# Nanobody mutations against a Solanoideae S-protein homolog

The target was an S-protein homolog from Solanoideae.

Target sequence: MSSSLKFQLSILVYLFFFLSSFPFYGTSTKFFMPFFNVNVIDELIDPLDMDCAINGITQPRVSLRQSHLHKYSVDVGAQEEATLLCNMTSGPRSGSFLLFKYSRDIPRCEIKDKRCTWNLMPTGLYLFFNSQQNLIFNWTMSS

Starting nanobody, numbered sequentially along the chain: DVQLVESGGGLVQPGGSLRLSCAASESISRFILMAWYRQGPGEQRELVAVITSEGNTGYADSVKGRFTISRDNAKNMVYLLMSNLRPEDTAVYYCNRIYRSPWGQGTQVTVSS

Here is the predicted structure of the unmutated complex.
């Protein structure tokens, strides 16, 4: 298997894979590429900085401007409780928010389109489900 | 990988009931989510019902009040009780660990007057 690709099994590709053995594969490895998208739409006036971790693995900082969207692809097969945890700051607003937790969010997000969508508003963080925006988290405000 | 085998489908008249079964090849007690999906002719596969390891459930709007998902960890079974069936419920029904198991063969449910 292996002589090829170890690099980062997890990073890499998780590959897709099964492309190496005939029998099928169906036995040993059914390799799924199970990614679920979490969209973050910035509706704040001050620039937004996000420092997020997917399944505990730190991602590069992202800076957004008003009306821009960023997408995180969460590997929901990597661990039993897959997560996206983000530290955010925008002017006087800040906080640490669990934007995705597999058991909490899979049942309520748009699962057939593989996405959850957050709108970051001055009044808080809203998640879209049940055909409406739902306030889930409040900002911490600096004095 | 866990094997999930669906059964219990069949032909039923509108207003009828069926109970679908999903047999797992290993213990399901640690599975945080189990779900039923369906795929009608020419349609995309859609989530129908989900149940957590704690017993909390969720349903698509189109089946709320008519379908009930349940799990029996001792028997390694997940069930979908379907009541008041309508022609639009006609589909192949699949049990799945939501992004964590392969799709099985499914079980056909046909609601025909």

All structures and outcomes were computed predictions, and none was measured in an assay.

## Trial 1

Ile98Ala, Tyr99Phe and Ser101Gly altered the binder's CDR3. Ile98 had rested against target Ile106 and formed a backbone hydrogen bond with Tyr102. Tyr99 had met target Pro34, Phe36, Val76 and Lys114, while Ser101 had no stable contact. The mutant was predicted to bind less tightly than the starting design. Its placement was uncertain, and no single mutation could be blamed.

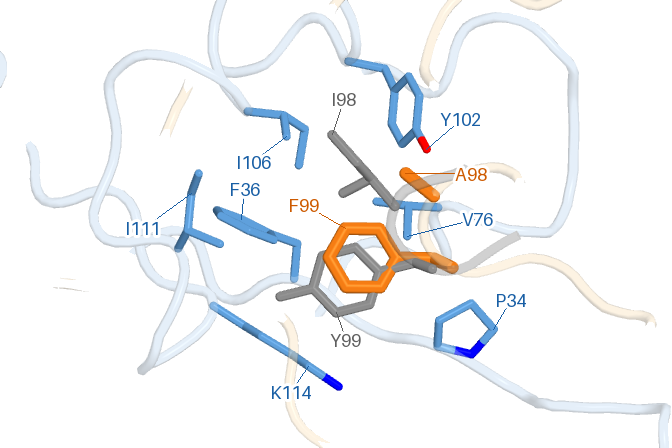
Tyr99Phe and Ile98Ala near target Phe36, Val76, Tyr102 and Ile106, with old side chains gray, new ones orange and target residues blue. These views use one predicted model apiece and draw its polar contacts as dashes; the text counts only contacts that most of the models share.

## Trial 2

Ile98Ala and Ser101Gly were repeated with Tyr99 intact, again shortening the side chain beside target Ile106. The model rated this a roughly equivalent binder, and it was not kept. The pose moved, and Ala98 lost Ile106 but held the bond to target Tyr102, which needs only the backbone. Tyr99Phe therefore seemed responsible for the previous loss, at least in that combination.

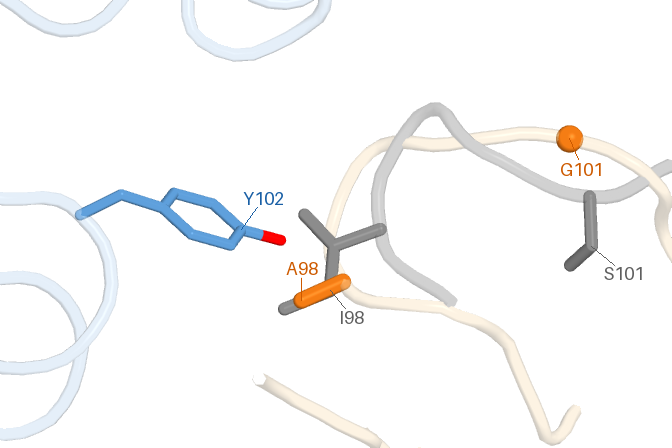
Ile98Ala and Ser101Gly with target Tyr102.

## Trial 3

Ile32Pro in CDR1 accompanied Ile98Ala and Arg100Lys. Ile32 had contacted target Glu80, Glu81 and Ser103, with a backbone hydrogen bond to Glu80. Arg100 had touched target Tyr102, formed a salt bridge with Glu80 and hydrogen-bonded to the backbone of Val76, Gln79 and Glu80.

Together the mutations were predicted to favor binding, and this became the running best. In a shifted pose, Pro32 touched only target Ser103, and Ala98 lay against Tyr102. Lys100 lost the salt bridge but kept all three backbone partners, plausibly because its ammonium group also suits a loop's carbonyl oxygens. Individual contributions were not resolved.

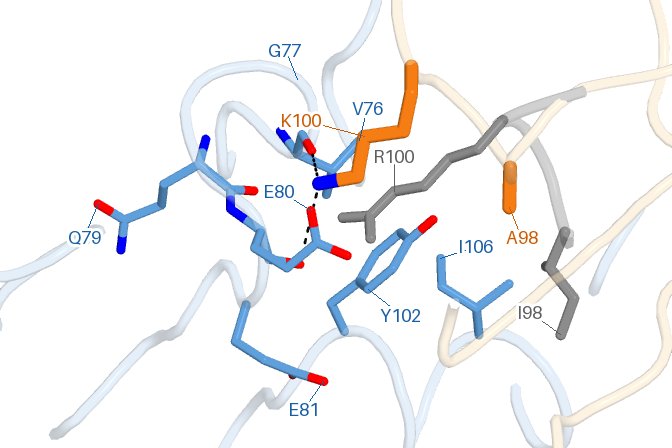
Arg100Lys and Ile98Ala near target Val76, Gln79, Glu80 and Tyr102.

## Trial 4

Arg97Lys and Tyr99Val shortened two CDR3 side chains. Arg97 had made a salt bridge with target Glu80 and a backbone hydrogen bond with Tyr102, while Tyr99 now lay among Phe36, Val76, Ile106 and Lys114. Modelled binding was far weaker, and no reliable pose emerged. Valine may have underfilled this largely hydrophobic patch, or lysine may have reproduced arginine's reach poorly.

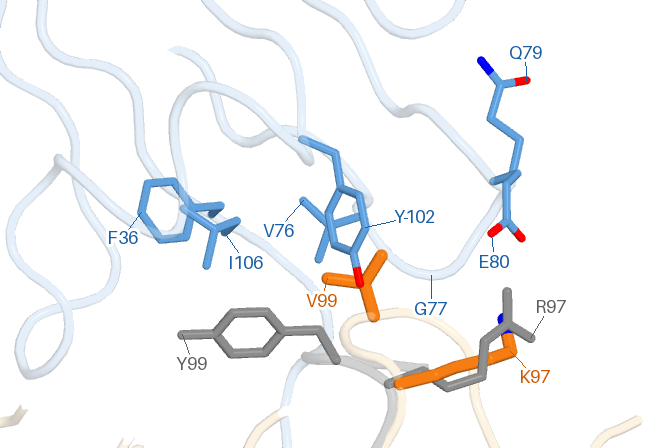
Tyr99Val and Arg97Lys near target Phe36, Val76, Glu80 and Tyr102.

## Trial 5

Ala98Leu, Tyr99Phe and Ser101Ala enlarged the residue against target Tyr102, removed the hydroxyl from the ring beside Phe36, and changed a noncontacting serine. The result was expected to be a much inferior binder and could not be placed with confidence. Leucine may have crowded the shifted interface, although the original pose had accommodated isoleucine there.

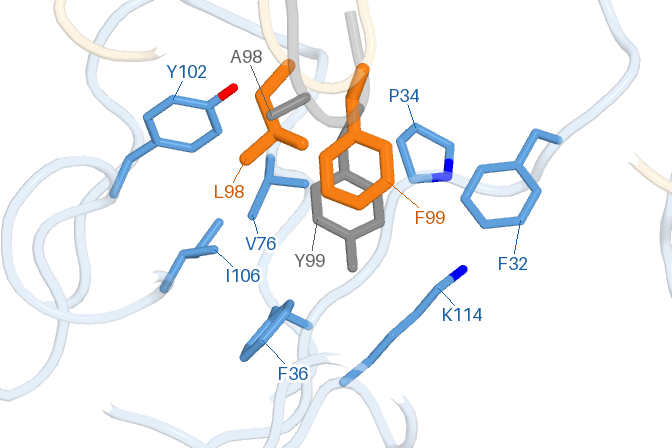
Tyr99Phe and Ala98Leu near target Phe36, Val76, Tyr102 and Ile106.

## Trial 6

Ser101Gly and Pro102Glu replaced two binder residues at the end of CDR3, neither in stable contact with the target. Applied to the running best, they favored predicted binding and were carried forward.

Gly101 still made no lasting contact, and Glu102 only grazed target Thr29. The pose moved, however, bringing Pro32 against target Tyr102 and Lys100 against Glu80, while Arg97 lost its backbone bond to Tyr102. The benefit was perhaps indirect, since adding glycine and removing proline both loosen a backbone and could let the loop settle differently.

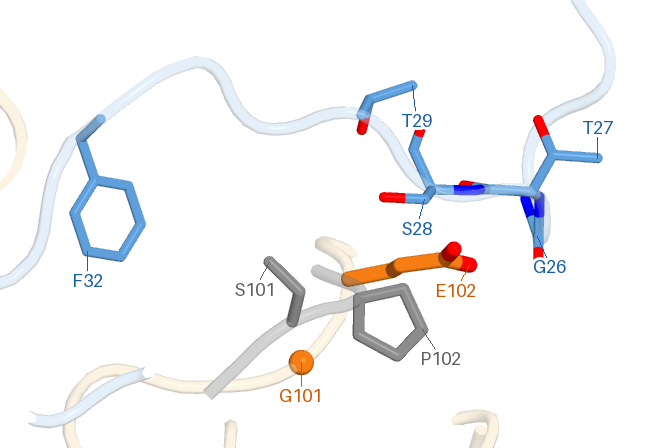
Pro102Glu and Ser101Gly near target Ser28 and Thr29.

## Trial 7

Leu33Phe enlarged a CDR1 residue nestled against the target's helical Tyr102, Ser103, Ile106 and Pro107. With this mutation alone, the binder was predicted to bind far less tightly and lacked a dependable pose. The site probably suited leucine's flexible, branched shape better than a rigid ring.

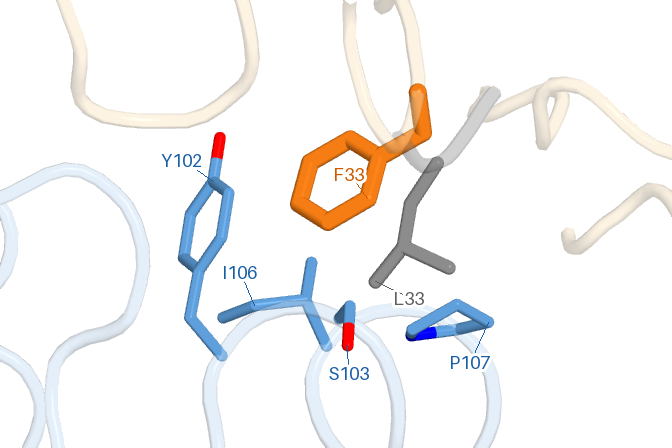
Leu33Phe beside target Tyr102, Ser103, Ile106 and Pro107.

## Trial 8

Gly58Ala added a methyl group where CDR2 brushed target Pro107 and Ile111. Lys100Asp reversed the charge of the residue bonded to the backbone of target Val76, Gln79 and Glu80. The model indicated a far poorer binder with no settled placement. Aspartate cannot donate those bonds and would probably repel Glu80, although Ala58 may also have contributed.

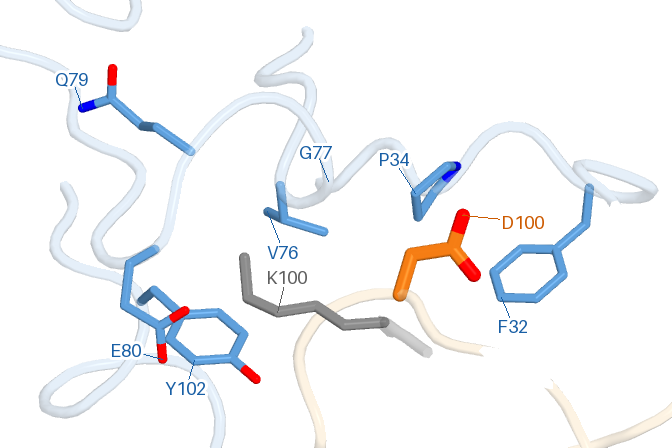
Lys100Asp near target Val76, Gln79, Glu80 and Tyr102.

## Trial 9

Leu33Phe, Ala98Val and Tyr99Asp changed both residues flanking target Tyr102 and the ring lying against Phe36 and Val76. The combination strongly disfavored predicted binding, leaving the pose undetermined. Leu33Phe might have sufficed, and a carboxylate in the hydrophobic patch was probably a further liability.

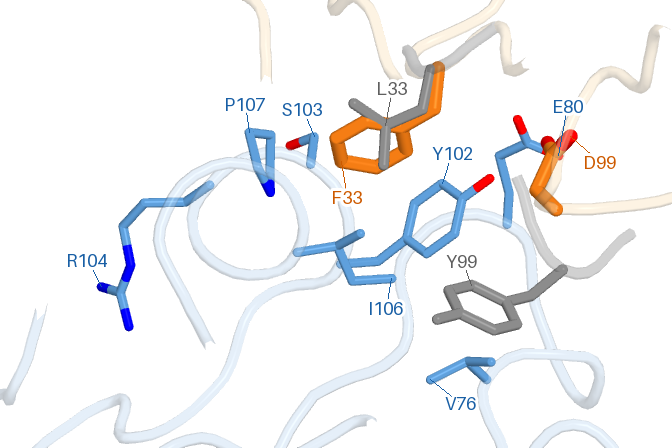
Leu33Phe and Tyr99Asp near target Val76, Tyr102, Ile106 and Pro107.

## Trial 10

Tyr99Phe alone removed the hydroxyl from the ring contacting target Phe36, Val76, Ile106 and Lys114. The binder was predicted to bind about as tightly, and the running best stood. Phe99 kept all four partners, suggesting that the ring supplied the useful packing. The contacts did not explain why this mutation had seemed costly in trial 1.

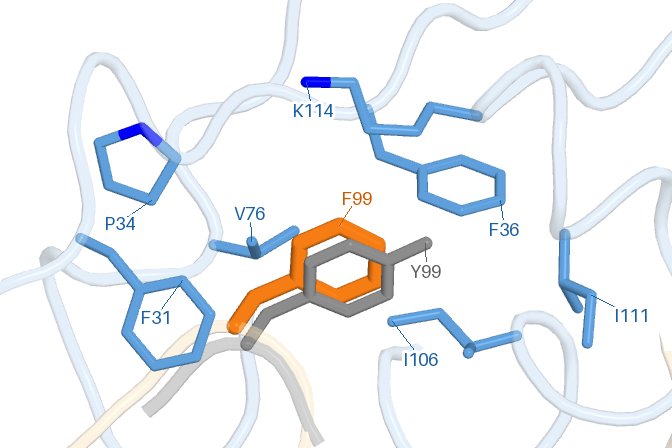
Tyr99Phe among target Phe36, Val76, Ile106 and Lys114.

## Trial 11

Thr52Asn replaced a CDR2 residue that had only skimmed target Ser103 and Pro107. With it installed, the nanobody was predicted to be a far superior binder and became the running best.

Asn52 lay against target Ser103 and hydrogen-bonded to its backbone. Meanwhile, Pro32 gained target Glu81 and Leu33 lost Ser103. Asparagine's amide extends farther than threonine's hydroxyl, and probably reached a backbone group that threonine could not.

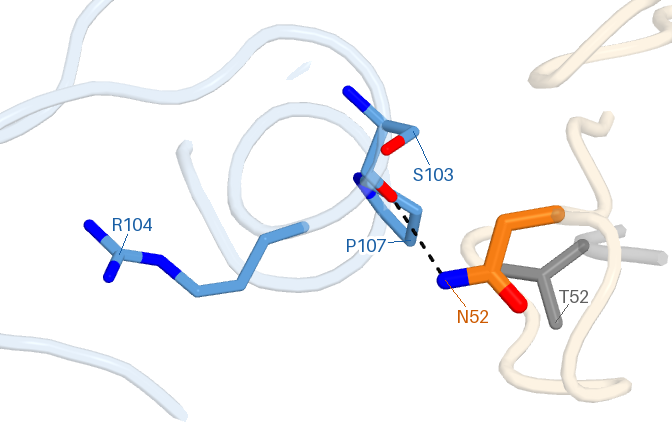
Thr52Asn beside target Ser103, Arg104 and Pro107.

## Trial 12

Leu33Ala, Ala98Trp and Tyr99Met shrank the residue against target Tyr102, Ile106 and Pro107, enlarged the other neighbor of Tyr102, and removed the ring beside Phe36. Together they heavily disfavored modelled binding, and no trustworthy pose resulted. Lost packing at binder positions 33 and 99 and crowding at 98 were all plausible causes.

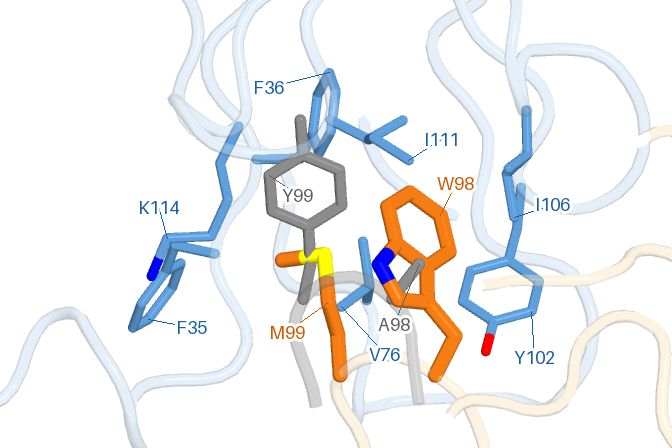
Tyr99Met and Ala98Trp near target Phe36, Val76, Tyr102 and Ile106.

## Trial 13

Gly58Leu added bulk near target Pro107 and Ile111. Arg97Asn replaced the salt-bridge partner of target Glu80, and Lys100Met replaced the residue now bonded to the backbone of Val76 and Gln79. Predicted binding was much weaker, with no clear placement. Removing both positive charges beside the target's acidic loop was a likely cause, though inseparable from Leu58.

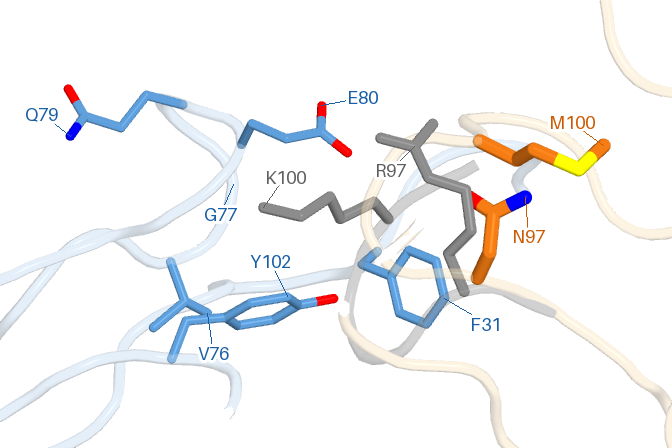
Lys100Met and Arg97Asn near target Val76, Gln79 and Glu80.

## Trial 14

Leu33Tyr, Thr57Leu and Ala98Met enlarged three residues facing the target's helical surface. Leu33 and Ala98 had both met target Tyr102, while Thr57 in CDR2 had grazed Pro107. The model suggested a greatly inferior binder and could not position it reliably. Tyr33 may have fitted as poorly as Phe33, but was not tested alone.

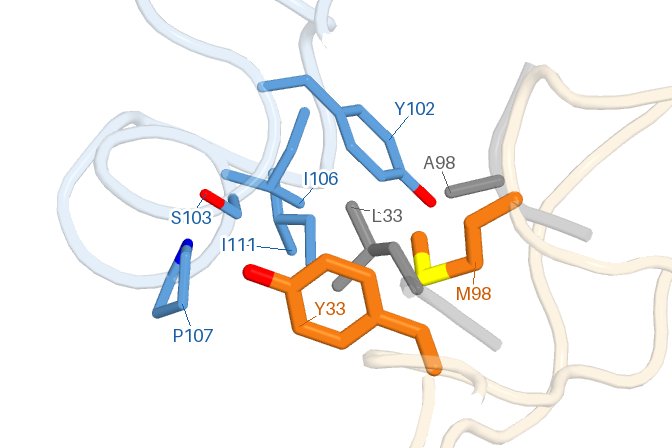
Leu33Tyr and Ala98Met near target Tyr102, Ile106 and Pro107.

## Trial 15

Gly58Arg placed a long, charged side chain where glycine had lightly touched target Pro107 and Ile111. Applied to the running best, it strongly disfavored predicted binding.

Arg58 nevertheless lay against both residues and hydrogen-bonded to the backbone of target Pro107, Arg108 and Cys109. The binder also gained contacts elsewhere with target Gly77, Glu80 and Ser103, while Tyr99 lost Val76. These changes did not readily explain so large a decline, though the position may tolerate side chains poorly.

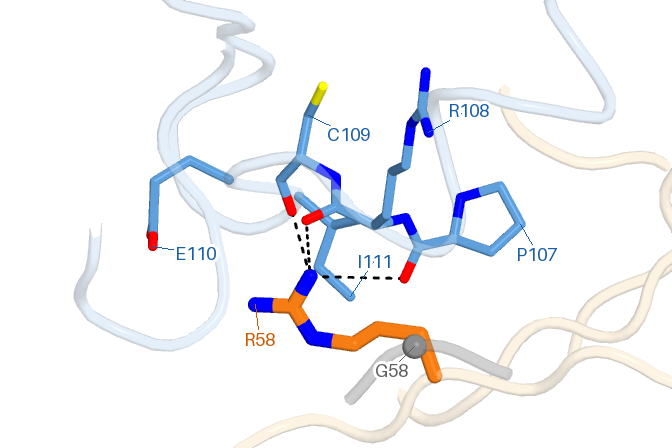
Gly58Arg beside target Pro107, Arg108, Cys109 and Ile111.

## Trial 16

Pro32Leu replaced the residue against target Glu80, Glu81 and Tyr102, and Glu102Pro restored the binder's original proline near target Thr29. The mutant was predicted to bind less tightly.

Leu32 kept proline's partners and added target Ser103, while Pro102 made no stable contact. Binder Asn96 lost target Phe31, and binder Trp103 lost target Thr29. Proline may have constrained the end of CDR3 unfavorably, consistent with trial 6, but Leu32 could not be excluded.

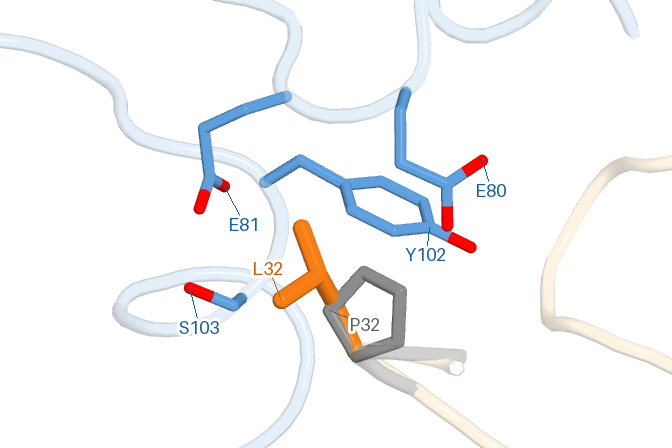
Pro32Leu beside target Glu80, Glu81, Tyr102 and Ser103.

## Trial 17

Leu33Phe and Tyr99Phe were combined, changing the residues against the target's helical surface and its Phe36 patch, respectively. This was expected to be a far inferior binder, and its pose was unresolved. The earlier single mutations pointed to Phe33 as the likely cause.

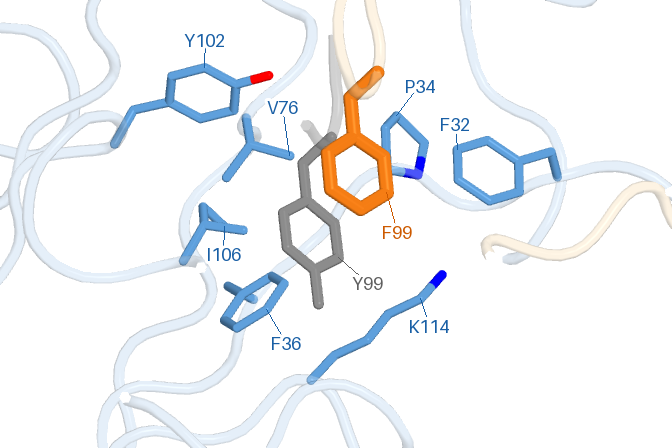
Tyr99Phe near target Phe36, Val76, Ile106 and Lys114.

## The best design and the target's preferences

The best design came from trial 11 and carried Ile32Pro, Thr52Asn, Ile98Ala, Arg100Lys, Ser101Gly and Pro102Glu. It had a confidently modelled interface and was predicted to bind far better than the starting nanobody.

Final sequence: DVQLVESGGGLVQPGGSLRLSCAASESISRFPLMAWYRQGPGEQRELVAVINSEGNTGYADSVKGRFTISRDNAKNMVYLLMSNLRPEDTAVYYCNRAYKGEWGQGTQVTVSS

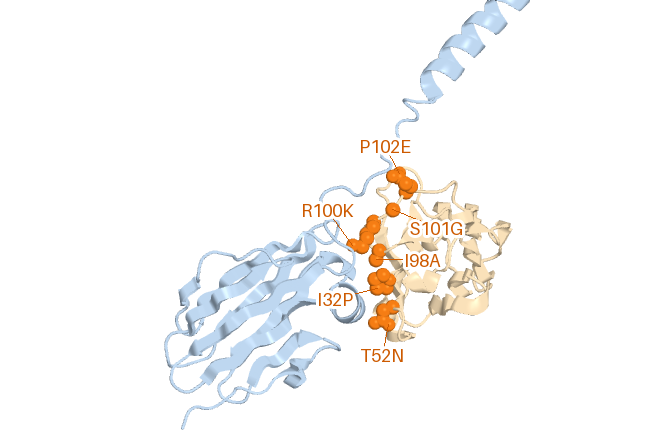
The final complex, with the target pale blue, the binder pale orange and side chains differing from the start as orange spheres.

Along the target's helical surface from Tyr102 to Ile111, the predictions favored compact hydrophobic residues: Leu33 and Ala98, supported by the unvaried Leu47 and Val50. Asn52, bonded to the backbone of target Ser103, gave the clearest single gain. The patch around target Phe36 and Val76 appeared to want an aromatic ring at binder position 99, with tyrosine the safer choice. The target's Val76 to Glu81 loop suited positive hydrogen-bond donors, Arg97 and Lys100, with Pro32 alongside. Gly101 and Glu102 were favored as a pair, perhaps helping binder Asn96 and Trp103 meet target Phe31 and Thr29.

The predictions argued most directly against phenylalanine at binder position 33 and arginine at 58. Less certainly, because these changes came in combinations, they disfavored any other replacement of Leu33 or Gly58, renewed bulk at 98, nonaromatic residues at 99, and loss of positive charge at 97 or 100.